Side-chain changes in a nanobody designed against a bacterial DUF2958 protein

The starting design was a 117-residue nanobody that lay against its target, a bacterial DUF2958 domain-containing protein, using CDR2, CDR3 and part of its framework. All structures and binding outcomes described here were computed, and none was measured.

Target sequence: MELIPTNIEQRLPPLYATEHVKLGDKIVHVKLFTPWTNWTWFVIEYNPETRICWGLVEGHETEWGYFSLDEIEAVEGRGGLRIERDIHFSVSSVRRLVEQGEIRGLV

Starting design: QVQLVESGGGLVQSGDSLRLSCTASGRISSFNVMGWYRQAPGKRRELVADIYSRGRTYYADSVKGRFTISRDNTKDTVYLQMNSLKPEDTAVYYCNAKNYSEGENYWGKGTQVTVSS

Numbering is sequential along each chain and follows no antibody scheme. Target residues are marked as such, and all others belong to the binder. Framework residues Y37, R44 and L47 gathered around target Y66, on a strand, while Y52 of CDR2 rested on target S68 and E71. In CDR3, Y100 lay among target W41, E71, I72 and V75, and the backbones of S101 and G103 hydrogen-bonded to target W36 and W39, respectively. Each trial modified the running best, initially this design, and was compared with it.

Trial 1 combined N32H in CDR1 with Y100I. N32 had only grazed target E71 and V75, whereas Y100 occupied the largely hydrophobic patch around target W41. The predicted consequence was that binding worsened. The variant could not be placed confidently on the target. Isoleucine may have lacked the reach of the aromatic ring, but the two changes were not separated.

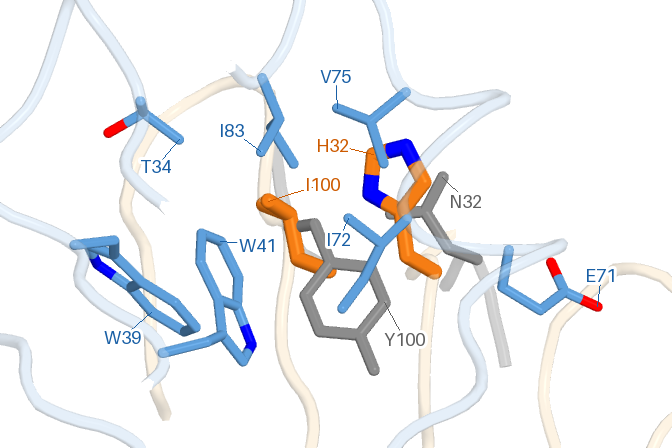
Y100I and N32H near target W41, E71, I72 and V75, with old side chains in gray, new ones in orange and target residues in blue. Only one of the repeated predictions is pictured each time, with dashes for its possible hydrogen bonds; a bond that most other predictions lack is treated as absent in the text.

Trial 2 introduced R56N, Y58R, Y100E and G103F. R56 lightly touched target D70 and E71, and Y58 target T50, while Y100 and G103 held their starting contacts. The set seemed to diminish predicted affinity, and no reliable pose emerged. A carboxylate in a hydrophobic patch and a ring in place of glycine were both plausible liabilities, though neither was isolated.

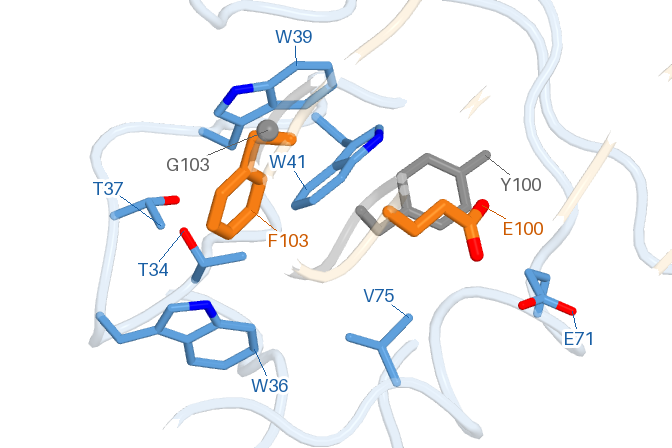
Y100E and G103F near target W36, W39, W41 and V75, with the variant laid onto the earlier design's pose.

Trial 3 paired Y52F with N105D. Y52 had rested on target S68 and E71, and N105 had lain against target W39 and hydrogen-bonded to target E63. Against the running best, the predicted advantage went to the variant, and both changes were carried forward. F52 contacted target I52, Y66, F67 and S68, and D105 target W39 and H60. R45 gained a salt bridge with target E61, Y37 met target E63, and R44 bonded to the backbone of target V107. Losing the hydroxyl may have let the ring settle on a more hydrophobic surface, although the credit belonged to the pair.

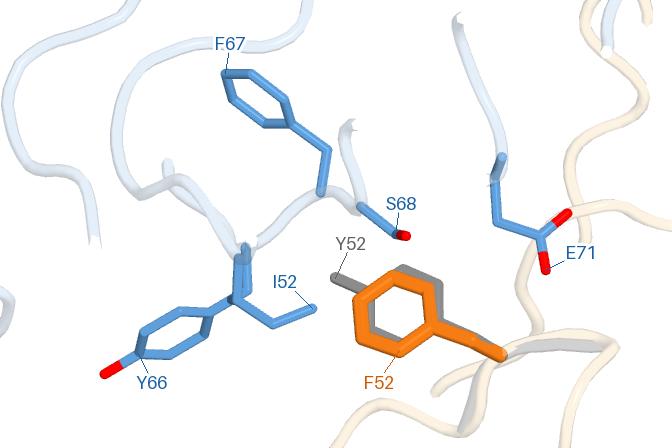
Y52F beside target I52, Y66, F67, S68 and E71, with the old binder laid onto the new pose.

Trial 4 tested F52Y with E104K. F52 sat against target I52 and Y66 through S68, and E104 brushed target W39 and H60. The computed effect on binding was strongly unfavorable, with no trustworthy pose. Tyrosine had been accommodated in the starting design, so the charge reversal at 104 may have mattered as well as the restored hydroxyl.

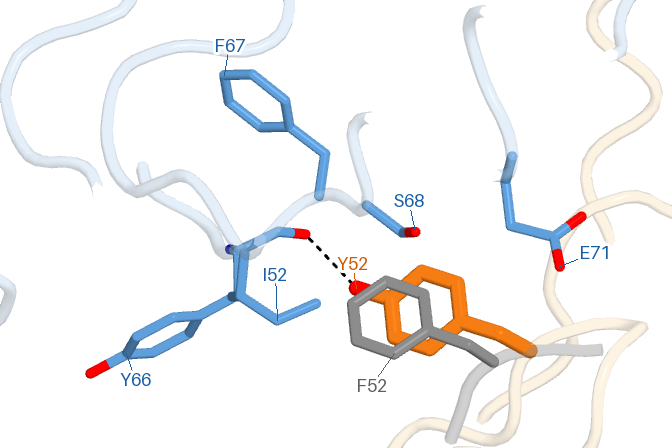
F52Y with target I52, Y66, F67, S68 and E71.

Trial 5 made the single change F52L, at the same ring lying on target I52, Y66, F67 and S68. Predicted binding improved greatly, and L52 was kept. The leucine itself made only slight contact with target I52 and Y66. However, Y37 gained a hydrogen bond to the backbone of target W64 and D50 settled against target Y66, while Y58 lost a hydrogen bond to target T50. A smaller hydrophobic side chain probably allowed its neighbors to sit closer to the target strand.

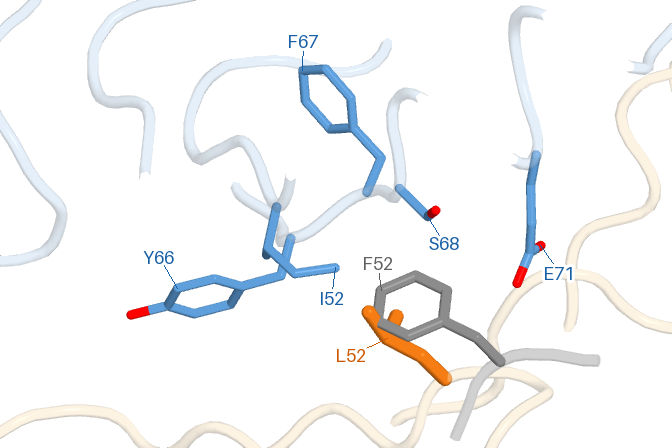
F52L with target I52, Y66, F67, S68 and E71.

Trial 6 brought together D50T, R56E, Y58I and D105E. D50 had lain against target Y66 and bonded to its backbone, R56 had contacted target T50 and I52, Y58 target L15, I52 and Y66, and D105 target W39 and H60. The combination appeared to enhance predicted affinity, and all four changes were adopted. T50 stayed on target Y66, I58 covered target I52 and Y66, and E56 made little contact. E105 kept the aspartate's contacts and added hydrogen bonds to target H60 and to the backbone of target H60 and E61. Elsewhere, S53 and Y59 gained backbone hydrogen bonds to target E71 and Y16, respectively. The extra methylene of glutamate may have brought the target loop within reach, but no change was tested alone.

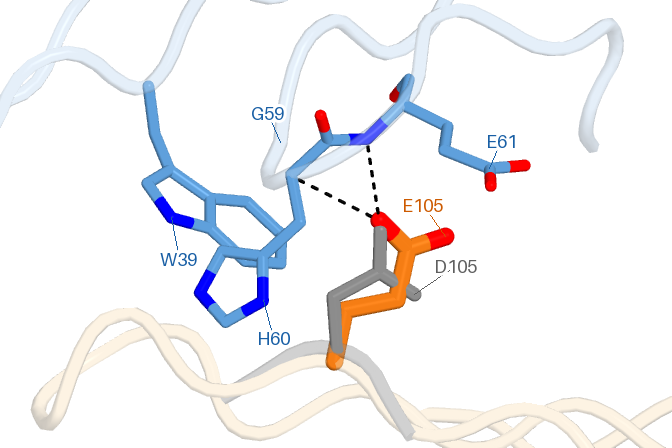
D105E with target W39, G59, H60 and E61.

Trial 7 combined S101K and G103R. Both original residues bound through their backbones, S101 to target W36 and G103 to target W39 and H60. The predicted comparison heavily favored the running best, and the variant had no dependable pose. Long, charged side chains may have crowded a stretch of CDR3 that needed to approach closely.

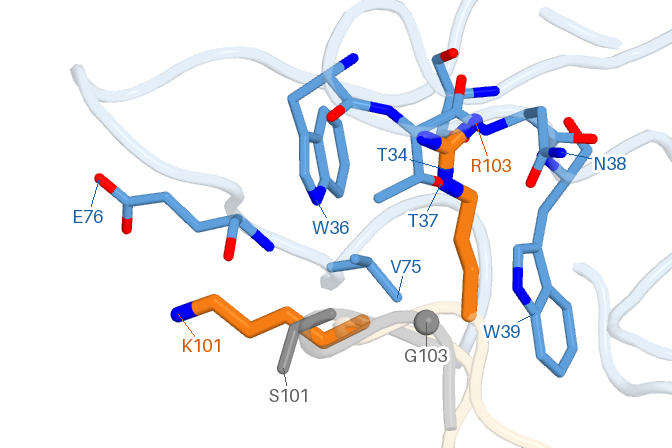
G103R and S101K near target W36, T37, W39 and E76, with the variant laid onto the earlier design's pose.

Trial 8 joined N32K to G103F. N32 by then hydrogen-bonded to target E71, and G103 to target W39 and H60. The prediction for binding was sharply unfavorable, and the complex could not be modelled with confidence. Although lysine might have paired with the glutamate, any such benefit was not evident. Bulk at 103 was a possible cause, inseparable here from the loss of N32.

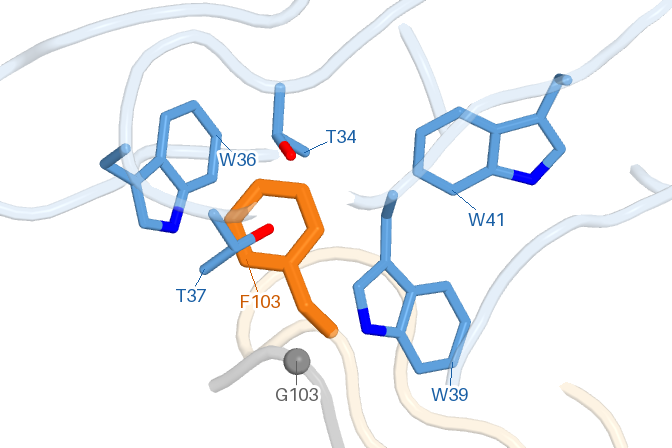
G103F near target W36, T37, W39 and W41, with the variant laid onto the earlier design's pose.

Trial 9 examined S53R and G103K. S53 bonded to target E71 through both backbone and side chain, and G103 had its backbone bonds to target W39 and H60. Modelled binding worsened substantially. R53 scarcely reached target E71, and K103 leaned on target T37 without the glycine's hydrogen bonds. E105 also lost its backbone bond to target H60. Both small residues had apparently supported short-range bonds that longer side chains disturbed.

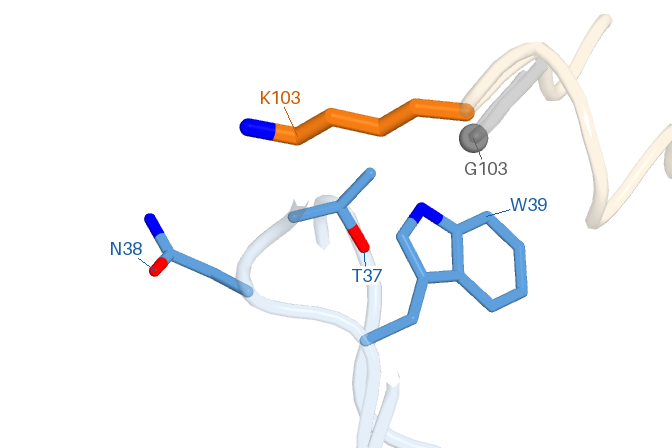
G103K with target T37, N38 and W39.

Trial 10 made Y59D alone, at a residue whose backbone hydrogen-bonded to target Y16. The change seemed to diminish predicted affinity severely. D59 kept no stable contact with the target, and the backbone bonds from S53 to target E71 and from E105 to target H60 disappeared. These distant losses suggested that a short, charged side chain had shifted CDR2 or the seating of the whole binder.

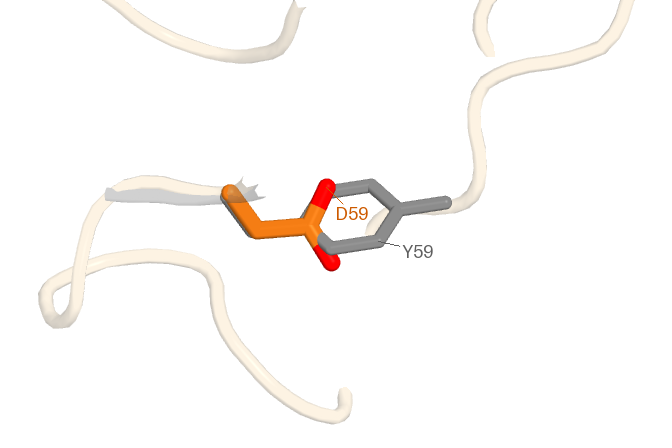
Y59D, with the old binder laid onto the new pose and no target residue close enough to be drawn.

Trial 11 tested Y59M at the same backbone link to target Y16. In predicted binding, the variant and the running best roughly tied, and Y59 was retained. M59 preserved the hydrogen bond. The position therefore appeared not to need a ring, and a sizeable uncharged side chain may have been enough to support the backbone.

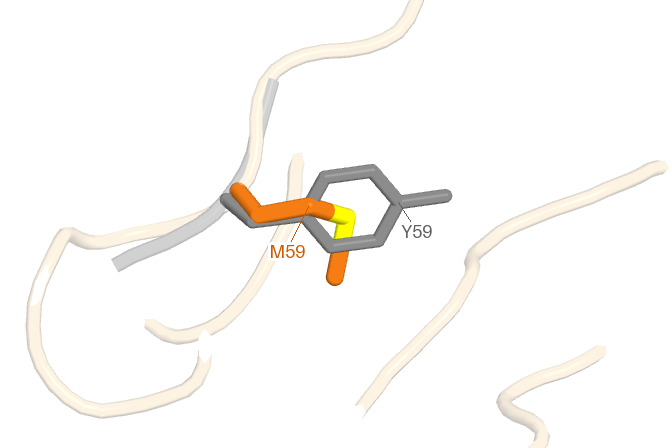
Y59M, with no target residue close enough to be drawn.

Trial 12 introduced E105L. E105 had lain against target W39 and H60 and hydrogen-bonded to the target loop at H60 and E61. The computed verdict on binding was strongly unfavorable. L105 touched target W39 and E61 but formed none of those bonds, and Y37 and W107 lost their packing against target E63 and E61, respectively. Leucine could supply nonpolar surface, but the carboxylate was probably needed to engage the loop backbone.

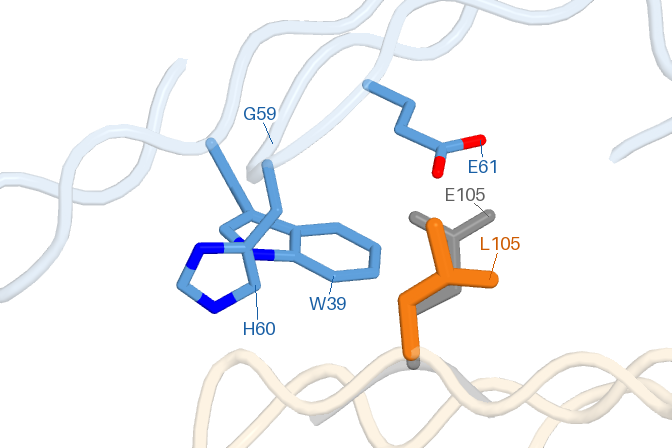
E105L with target W39, G59, H60 and E61.

Trial 13 combined L52Y, R54L, I58M and S101D. L52 contacted target I52, R54 formed a salt bridge with target D70, I58 covered target I52 and Y66, and the S101 backbone bonded to target W36. Predicted binding deteriorated markedly, leaving no credible pose. The return of a ring at 52 and the removal of a salt bridge were both candidate causes, but the four changes could not be disentangled.

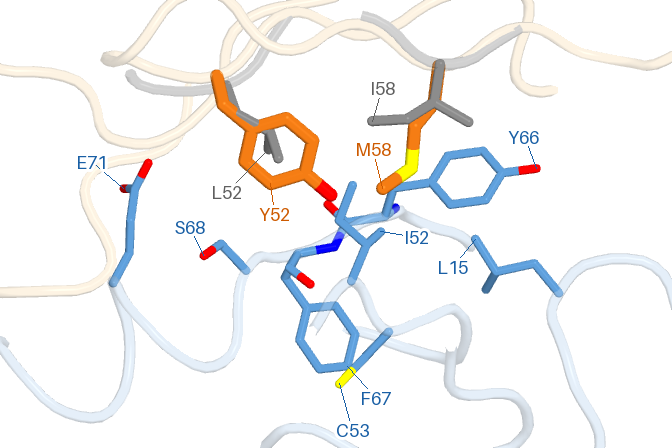
L52Y and I58M near target L15, I52, Y66 and F67, with the variant laid onto the earlier design's pose.

Trial 14 paired I58G with E105T. I58 had rested on target I52 and Y66, and E105 had gripped the target loop at H60 and E61. The pair appeared to reduce predicted affinity. G58 merely skimmed target Y16 and Y66, and T105 skimmed target W39. New contacts of L47 with target W64 and L52 with target F67 apparently did not offset the lost packing and hydrogen bonds.

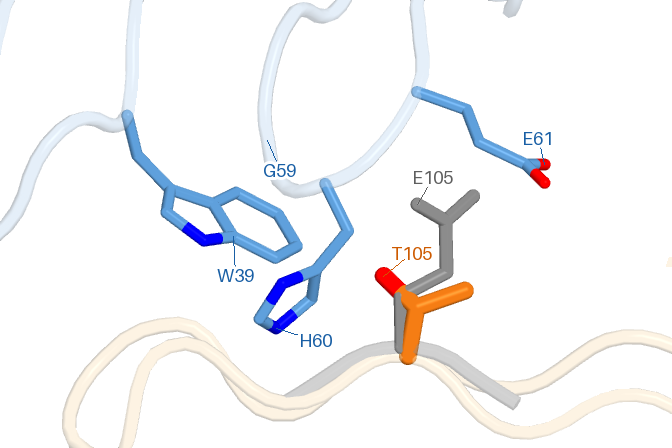
E105T with target W39, G59, H60 and E61.

Trial 15 made Y100T alone. The tyrosine then spanned target W39, W41, I72 and V75. The predicted advantage lay with the running best, by a wide margin. T100 reached only target W41 and V75, and E105 lost hydrogen bonds to target H60 and E61. The large ring probably both filled the patch and steadied the rest of CDR3.

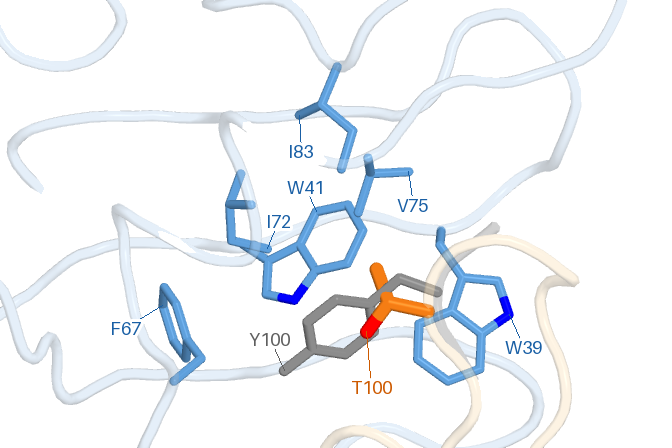
Y100T with target W39, W41, F67, I72, V75 and I83.

Trial 16 tested G103K by itself, replacing the glycine whose backbone bonded to target W39 and H60. The predicted effect on binding was highly unfavorable. K103 contacted target T37, N38, W39 and G59 and kept the bond to target H60, but not that to target W39. Y100 lost contact with target I72, and E105 its backbone bond to target H60. Lysine thus seemed to gain surface at the cost of displacing the loop, and this change alone could account for a loss as large in kind as that of trial 9.

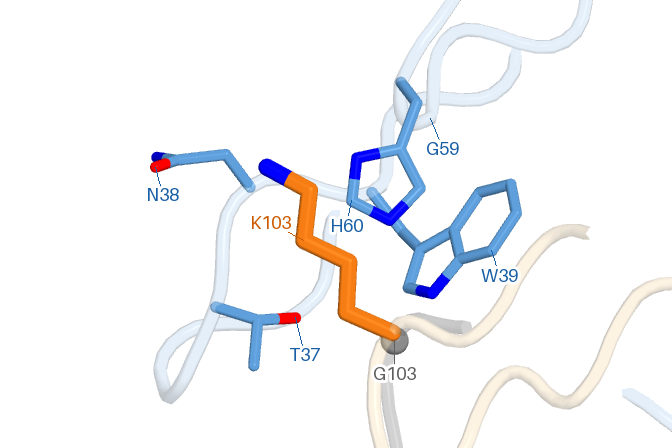
G103K with target T37, N38, W39, G59 and H60.

Trial 17 combined T50Y, S53E, Y100K and G103A. T50 lay on target Y66, S53 bonded to target E71, Y100 filled the patch at target W41, and G103 bonded to target W39 and H60. Binding was predicted to worsen greatly, and no convincing pose was found. Glutamate facing target E71 and lysine in a hydrophobic patch were both likely mismatches. The trial did not establish whether alanine alone would fit at 103.

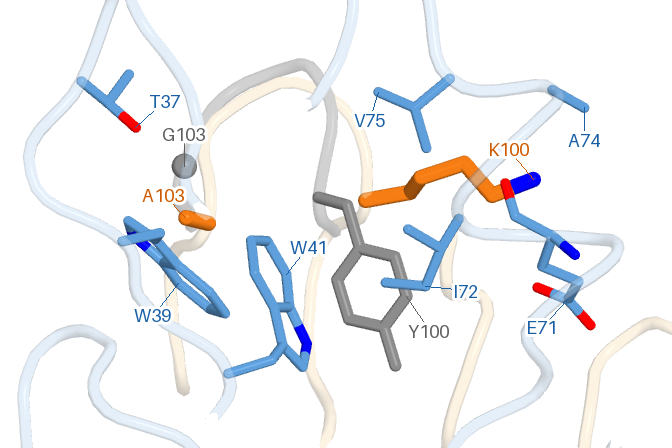
Y100K and G103A near target W39, W41, I72 and V75, with the variant laid onto the earlier design's pose.

The best design overall was that of trial 6, which differed from the start by D50T, Y52L, R56E, Y58I and N105E. Its interface was modelled with confidence, and its predicted binding was far better than that of the starting design.

Final design: QVQLVESGGGLVQSGDSLRLSCTASGRISSFNVMGWYRQAPGKRRELVATILSRGETIYADSVKGRFTISRDNTKDTVYLQMNSLKPEDTAVYYCNAKNYSEGEEYWGKGTQVTVSS

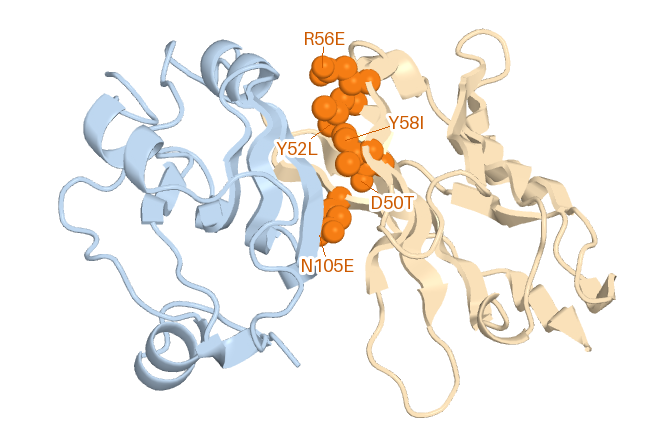
The whole final complex, with the target in pale blue, the binder in pale orange and side chains that differ from the start as orange spheres.

For this target, the predictions favored a CDR3 with a large aromatic residue at 100 against target W39, W41, I72 and V75, glycine at 103 for close backbone bonding, and glutamate at 105 to engage the target loop at H60 and E61. In CDR2, they favored leucine over a ring at 52 and tyrosine or methionine at 59. T50 and I58 on target Y66, N32 and S53 on target E71, R54 on target D70 and the S101 backbone on target W36 completed the loop contacts, though none was varied alone. Framework residues Y37, R45, L47 and W107 covered the target from E61 to Y66. The predictions disfavored small or charged replacements at 100, bulky side chains at 103, aspartate at 59 and leucine at 105. Added contacts did not improve predicted binding when they came at the expense of backbone hydrogen bonds.